Binder designs against a DUF5615 domain-containing protein

The target was a DUF5615 domain-containing protein from Candidatus Gottesmanbacteria: MGHKWHKYKLLLDENLPPRTLFRRLNSRHTLKHVVHDFHKSGLKDPDVYAFAVKYDLIIVTFNERDFFPLTNKSNKTGIISVSPNLSTDQIDKKLTSLLSRCLPSKLYGKFNKLSQET

The starting minibinder was: MDPLERILREAIRNGSGDKESLLYFLKQLLKQASEDLRWKVQQYIIMYFQFIFGRRRPSSRIKRAYRVFLRFRRRRGWDVREMLERMIRELEQ

In silico complex, binder last:
Amino acid sequence: MGHKWHKYKLLLDENLPPRTLFRRLNSRHTLKHVVHDFHKSGLKDPDVYAFAVKYDLIIVTFNERDFFPLTNKSNKTGIISVSPNLSTDQIDKKLTSLLSRCLPSKLYGKFNKLSQET
Amino acid sequence: MDPLERILREAIRNGSGDKESLLYFLKQLLKQASEDLRWKVQQYIIMYFQFIFGRRRPSSRIKRAYRVFLRFRRRRGWDVREMLERMIRELEQ
């Protein structure tokens, strides 16, 4: 039985670690960082969202409160909120696991949360 | 071994996980902190708090310092030194 992962394009929000620290995610997905790859520091959350829509990137952020209201504005992106108490390695493992389980329909236009319990 | 990793290892080896040990650890990180080490500093803070929480019930001051850390991690436009100084101030109250 063959296994196929959907390869996602992810946008790491300003406060997430550099993409090079996510070894597991990098092996399966495309990662871009809003600051380190696009040189867009200090963007407000609606501007980060608009940027993700423009480039068909799924947002990864610590800032659930400010991104949750944007969830339904477009099906060209999605929001993955990450609990700020997770280490880089925990984010790498949990996000890789989430993405391996998800079809695109569970991510695009949707809000998903990673926490200690997942 | 880089200086931050040494600071973490010594904190875990010698620390009881109490307020004074955490305060010392944060002050050592502050001495080494720079913006290019921002993510490594955060990683080591998480690892030390996981050590504390795994061994004992933390005091209210330790919990408040951790909440300061989590708040800064969500914020935009902060720096690592500001975060450490605020955490230290919380412990010294």
């Amino acid at each position: 039985m063959g296994h196929k992962w959907h390869k996602y394009k992810l946008l790491l929000d300003e406060n997430l670690p550099p993409r090079t620290l996510f070894r597991r995610l990098n092996s399966r997905h495309t990662l871009k960082h809003v600051v380190h790859d696009f040189h867009k520091s200090g963007l407000k959350d609606p501007d980060v969202y608009a940027f993700a829509v423009k480039y068909d990137l799924i947002i990864v952020t610590f800032n659930e409160r400010d991104f949750f209201p944007l969830t339904n504005k477009s099906n060209k992106t999605g929001i993955i909120s990450v609990s700020p108490n997770l280490s880089t390695d925990q984010i790498d493992k949990k996000l890789t696991s989430l993405l391996s389980r998800c079809l695109p329909s569970k991510l695009y236009g949707k809000f998903n949360k990673l926490s200690q319990e997942t | 071994m880089d200086p931050l990793e040494r600071i973490l290892r010594e904190a875990i080896r010698n620390g009881s996980g109490d307020k004074e040990s955490l305060l010392y650890f944060l002050k050592q990180l502050l001495k080494q902190a720079s913006e290019d080490l921002r993510w490594k500093v955060q990683q080591y803070i998480i690892m030390y708090f996981q050590f504390i929480f795994g061994r004992r019930r933390p005091s209210s001051r330790i919990k408040r310092a951790y909440r300061v850390f989590l708040r800064f991690r969500r914020r935009r436009g902060w720096d690592v030194r500001e975060m450490l100084e605020r955490m230290i101030r919380e412990l010294e109250q």

All structures and binding changes described here were predicted by computation, and none was observed in an experiment.

1. The first design combined L70H and R74Y, and its affinity was estimated to be lower than that of the baseline, the starting binder. Both positions lay in the binder's fourth helix, where L70 had rested against the target's P84 and N85, and R74 against its F62 and P84. The variant could not be placed reliably on the target. Rigid rings may have fitted poorly here, though neither substitution could be blamed individually.

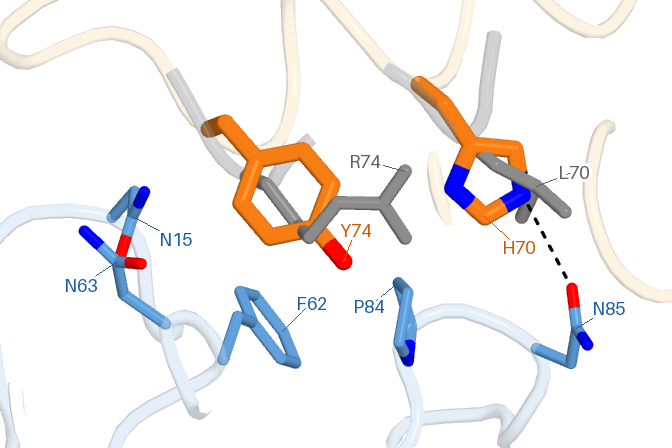
L70H and R74Y near the target's F62, P84 and N85, with old side chains in gray, new ones in orange and target residues in blue. These views use one predicted model apiece and draw its polar contacts as dashes; the text follows the consensus of the predictions, so the two can differ.

2. For L70I with R74S, the predicted consequence for complex formation was little or no difference. Isoleucine kept the leucine's contacts with the target's P84 and N85, while the small serine only grazed the surface around F62. Elsewhere, the binder's R38 gained a salt bridge to E14, its I46 reached N85, and its W78 hydrogen-bonded to N15. These may have offset the lost arginine contacts. The baseline stood.

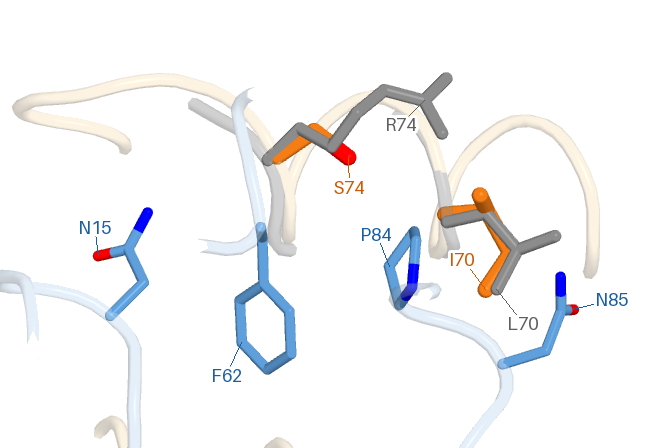
L70I and R74S beside the target's N15, F62, P84 and N85.

3. With I46Q, affinity was expected to fall sharply. I46, in the binder's third helix, had lain against the target's S87, and with glutamine there the model found no convincing complex. A likely reading was that this spot needed a compact, nonpolar side chain, since a buried amide gives up water and may find no hydrogen-bonding partner in return.

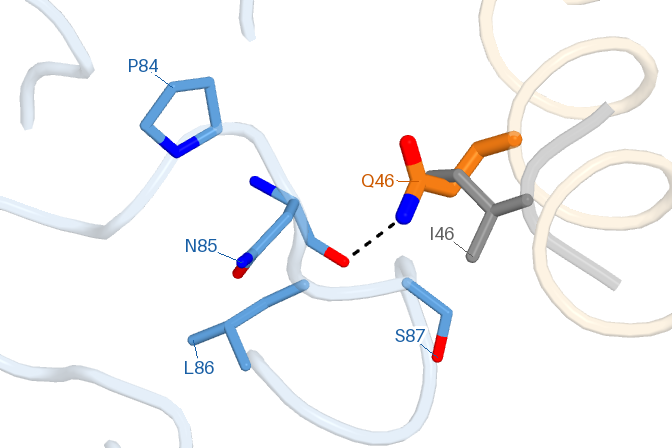
I46Q beside the target's P84, N85, L86 and S87.

4. In the R76K design, the binder's modelled hold on the target was much stronger. In the loop after the fourth helix, the arginine had formed salt bridges with the target's D13, E14 and D45. Lysine kept the bridge to D45, lay against E14 and hydrogen-bonded to the backbone of L43. The binder's W39 also reached the target's N15, and R74 bonded to the F62 backbone, while R38 and R73 lost hydrogen bonds to N15. Lysine's smaller charged tip perhaps seated better in this acidic patch. This became the baseline.

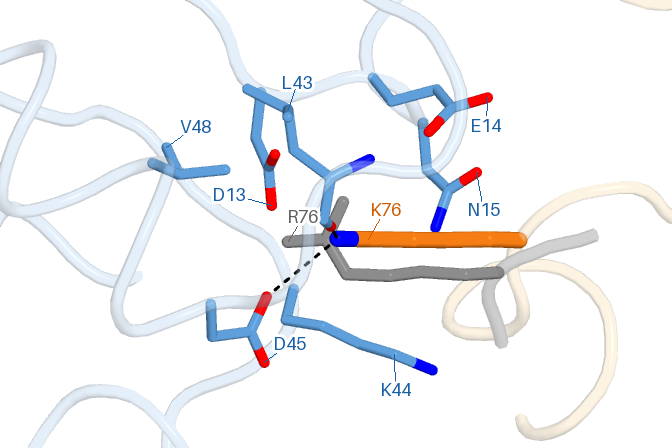
R76K among the target's D13, E14, L43 and D45.

5. The affinity of the design with F69V and R73G was estimated to be far below the baseline's, and no dependable bound structure emerged. Both sites were in the fourth helix. F69 had made no lasting contact with the target, but R73 had leaned on its F62 and P84 and hydrogen-bonded to the backbone of P84 and L86. Glycine can supply no such side-chain contacts and tends to loosen helices. That made R73G the likelier cause, although F69V might have disturbed the binder's fold.

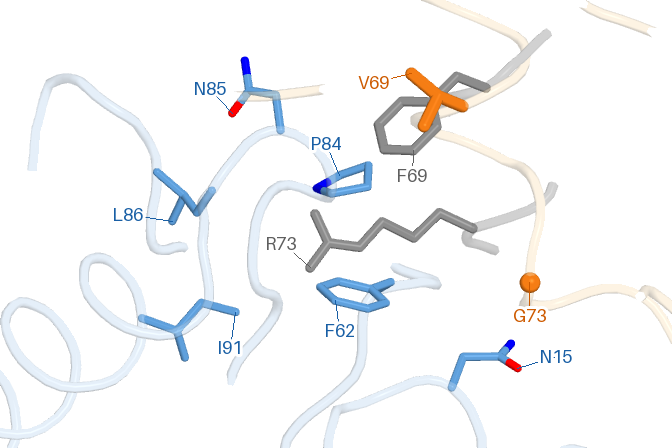
F69V and R73G, laid onto the earlier design's pose, near the target's F62, P84 and L86.

6. Y66Q made no appreciable difference to predicted complex formation. The tyrosine, earlier in the fourth helix, had touched the target's N85, whereas glutamine found no regular partner. The binder's R73 regained its backbone hydrogen bond to N15 and K76 formed a salt bridge with D13, while R74 lost its bond to the F62 backbone. The aromatic ring seemed dispensable, and the baseline was unchanged.

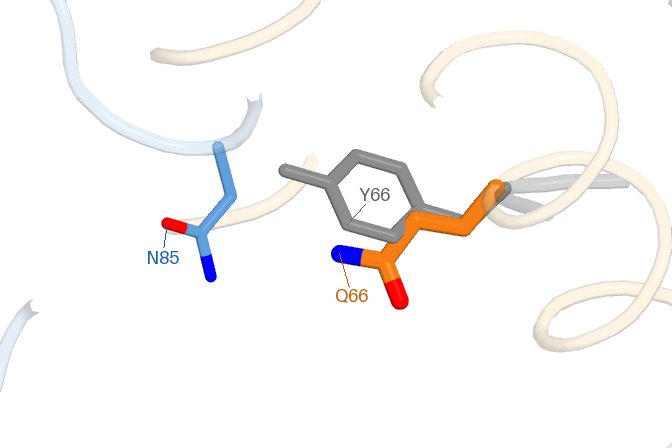
Y66Q next to the target's N85.

7. When R38E and R73G were made together, predicted affinity dropped steeply, and the binder's placement became uncertain. R38, in the third helix, had only brushed the target's N15, but glutamate reversed its charge near an acidic region. R73G again removed the side chain that gripped the target's F62, P84 and L86. Two large losses sharing R73G pointed toward that arginine, though it was never replaced alone.

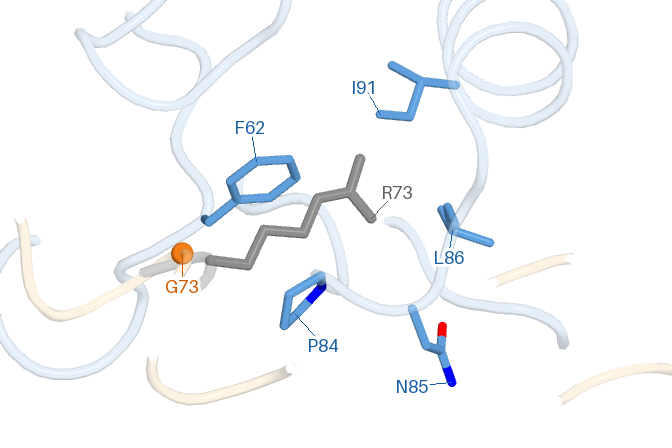
R73G, laid onto the earlier design's pose, near the target's F62, P84 and L86.

8. With R38S alone, the binder's computed hold was weaker. The arginine's faint contact with the target's N15 disappeared. The binder also lost the hydrogen bonds from Q50 to Q90 and from R74 to the F62 backbone, while gaining R73's backbone bond to N15 and a K76 salt bridge to D13. So light a direct contact did not readily explain the decline. Positive charge at position 38 may have helped from a distance, which would also fit design 7.

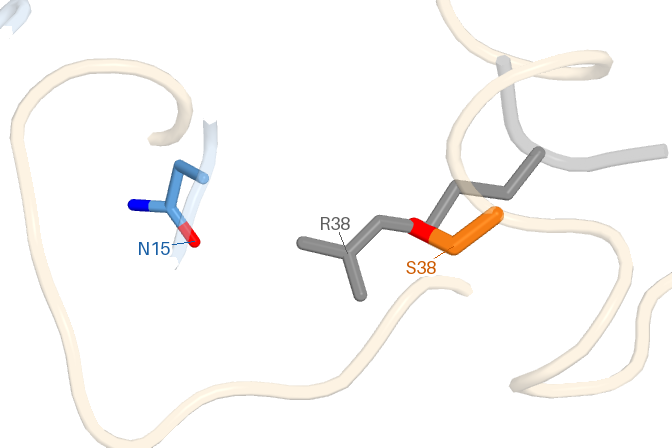
R38S next to the target's N15.

9. The design carrying Q43D and R74L had an estimated affinity far above the baseline's. In the binder's third helix, Q43 had scarcely reached the target's S87 and T88. Aspartate nestled against both and hydrogen-bonded to the side chain and backbone of T88. A short carboxylate is well suited to accepting such bonds at the start of a helix, where T88 sat. L74 lay against the target's F62, giving up the arginine's contacts with N15, P84 and the F62 backbone.

Elsewhere, the binder's W39 reached L21, R73 recovered its backbone bond to N15, and K76 switched its salt bridge from D45 to E14. The new bonds made D43 an attractive explanation, but the two substitutions were not separated. Both joined R76K in the baseline.

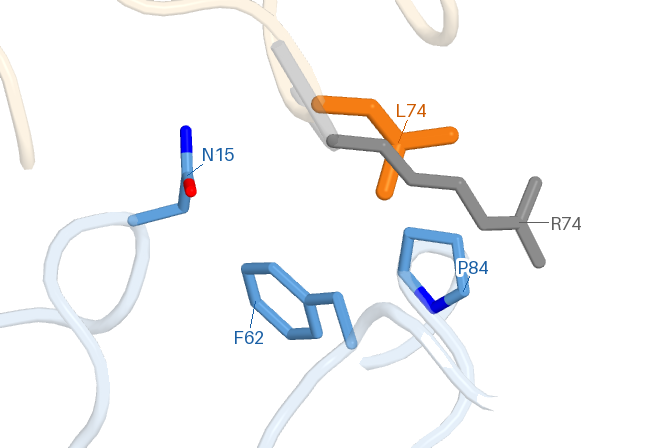
R74L beside the target's N15, F62 and P84.

10. For I46V, the predicted effect on complex formation was negligible. The binder's isoleucine now spanned the target's N85, L86 and S87, and the shorter valine kept L86 and S87. Set beside the glutamine of design 3, this suggested that a branched, nonpolar side chain mattered more than its exact length. The baseline retained isoleucine.

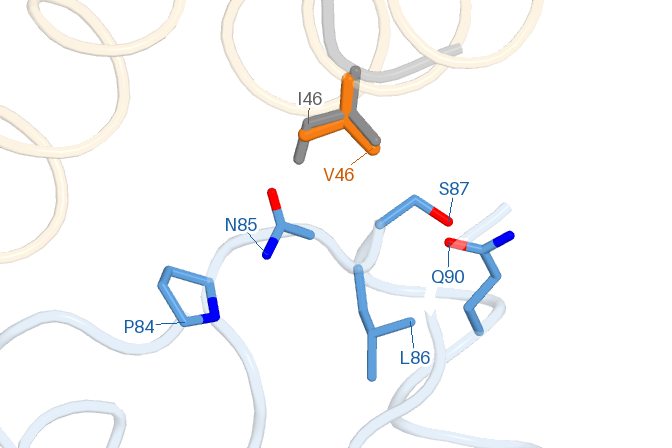
I46V beside the target's N85, L86 and S87.

11. With Y66Q on this newer baseline, affinity was expected to stay about where it was. The tyrosine had both pressed against the target's N85 and hydrogen-bonded to it. Glutamine preserved a hydrogen bond, and the binder's L70 picked up contact with N85, perhaps covering for the missing ring. The substitution was not kept.

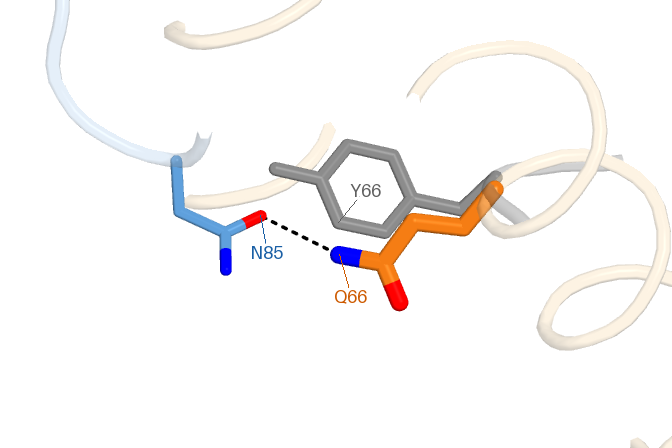
Y66Q with the target's N85 nearby.

12. In the F72Y design, the binder's modelled hold was essentially unchanged. Neither phenylalanine nor tyrosine at this fourth-helix position made sustained contact with the target, so the added hydroxyl presumably had nothing to offer the interface. F72 stayed.

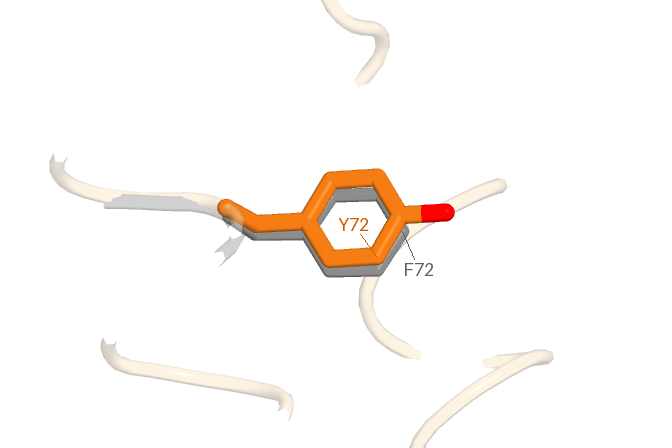
F72Y, with no target residue close enough to be drawn.

13. The R75Q design's affinity was estimated to be close to the baseline's. This binder loop residue hydrogen-bonded to the target's N15 through its backbone, and glutamine did the same. A main-chain bond can survive a change of side chain, which probably explained why the charge could be spared. The baseline kept R75.

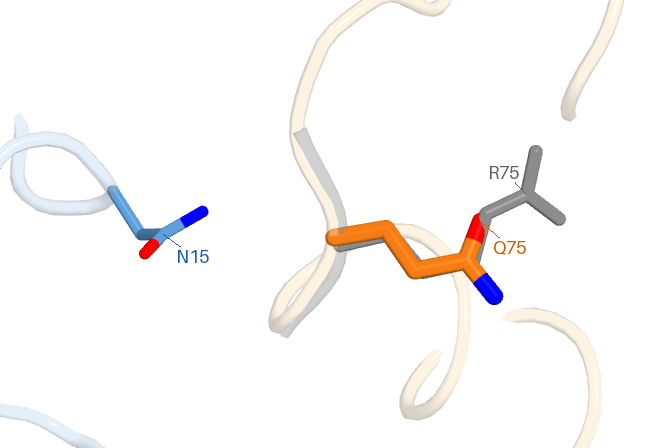
R75Q next to the target's N15.

14. Pairing Y66Q with L74Q left predicted complex formation much as before. This time Q66 had no persistent contact with the target's N85, although the binder's L70 again reached it. Q74 kept the leucine's contact with F62 and added contact with P84, a bond to the F62 backbone, and a bond from its own backbone to N15. The binder's Q50 lost its bond to the N85 backbone. These exchanges apparently balanced, and neither substitution was adopted.

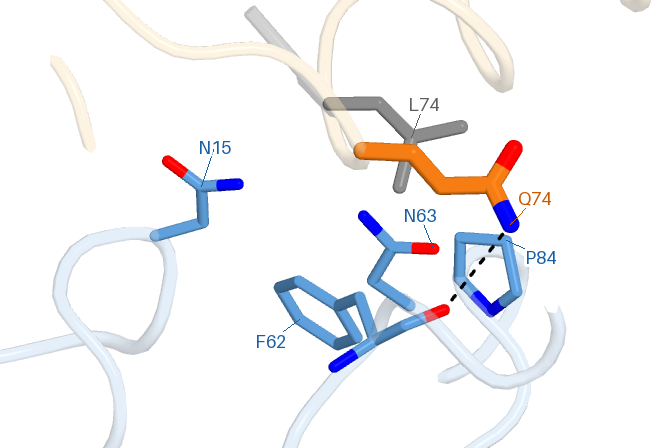
L74Q beside the target's N15, F62, N63 and P84.

15. With E85R, affinity was predicted to remain about level. The binder's position 85 lay in its fifth helix, and neither glutamate nor arginine engaged the target consistently. Even a charge reversal seemed to matter little away from the interface, so the baseline stood.

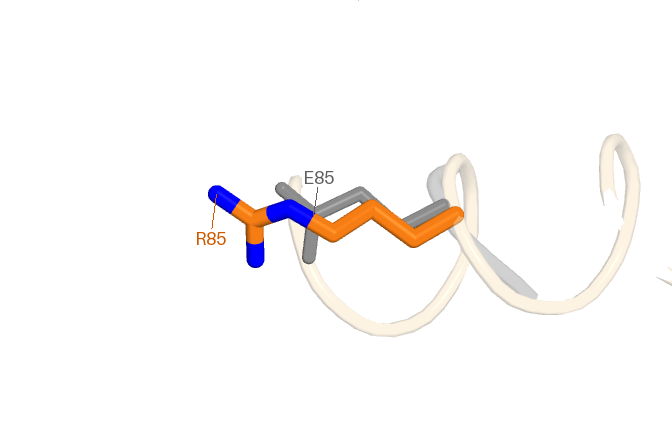
E85R, with no target residue near enough to be shown.

16. With L74Q alone, the binder's computed hold was about the same. Glutamine traded the leucine's contact with the target's F62 for contact with P84 and a bond from its own backbone to N15. The binder's L70 reached N85, while I46 lost L86 and Q50 lost the N85 backbone. Leucine was retained but evidently not required, which indirectly supported D43 as the source of the gain in design 9.

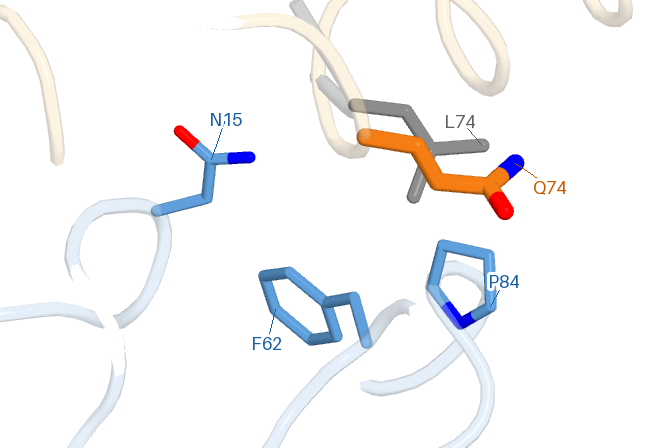
L74Q near the target's N15, F62 and P84.

The best design overall was design 9, which carried Q43D, R74L and R76K. It had a confidently modelled interface and was predicted to bind far better than the starting binder. Its sequence was: MDPLERILREAIRNGSGDKESLLYFLKQLLKQASEDLRWKVQDYIIMYFQFIFGRRRPSSRIKRAYRVFLRFRLRKGWDVREMLERMIRELEQ

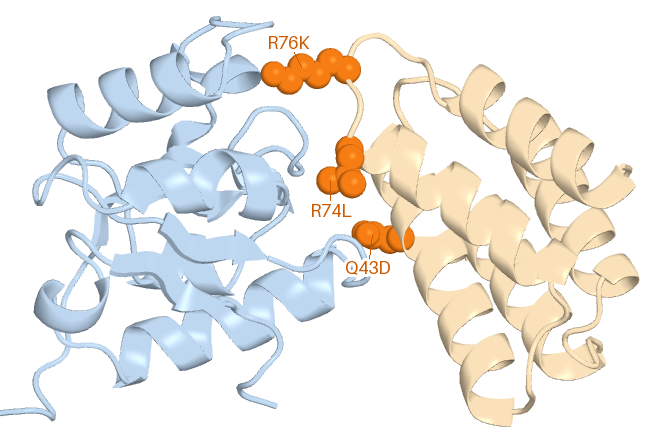
The final complex, with the target in pale blue, the binder in pale orange and the side chains that differ from the start as orange spheres.

For this target, the predictions favored a binder that engaged both the stretch from P84 to Q90 and the region around E14 and N15. Along the first, they favored a compact nonpolar side chain at binder position 46, either isoleucine or valine, and probably aspartate at 43 to hydrogen-bond with the target's T88. Arginine at 73 appeared central, reaching the target's F62 and the backbone of P84 and L86. An aliphatic residue at 70 covered P84, and Q50, which was never varied, bonded to Q90.

In the second region, lysine was preferred to arginine at binder position 76, facing the target's acidic residues and L43 backbone. The binder's W39, also never varied, covered N15 through P18 and L21, and arginine at 38 was worth keeping despite its slight contact. Binder positions 66, 72, 75 and 85 tolerated the replacements tried, and 74 accommodated arginine, leucine, glutamine or serine. The predictions argued against glutamine at 46, removing the positive charge at 38, and, on the evidence of paired substitutions, glycine at 73 or histidine at 70 together with tyrosine at 74.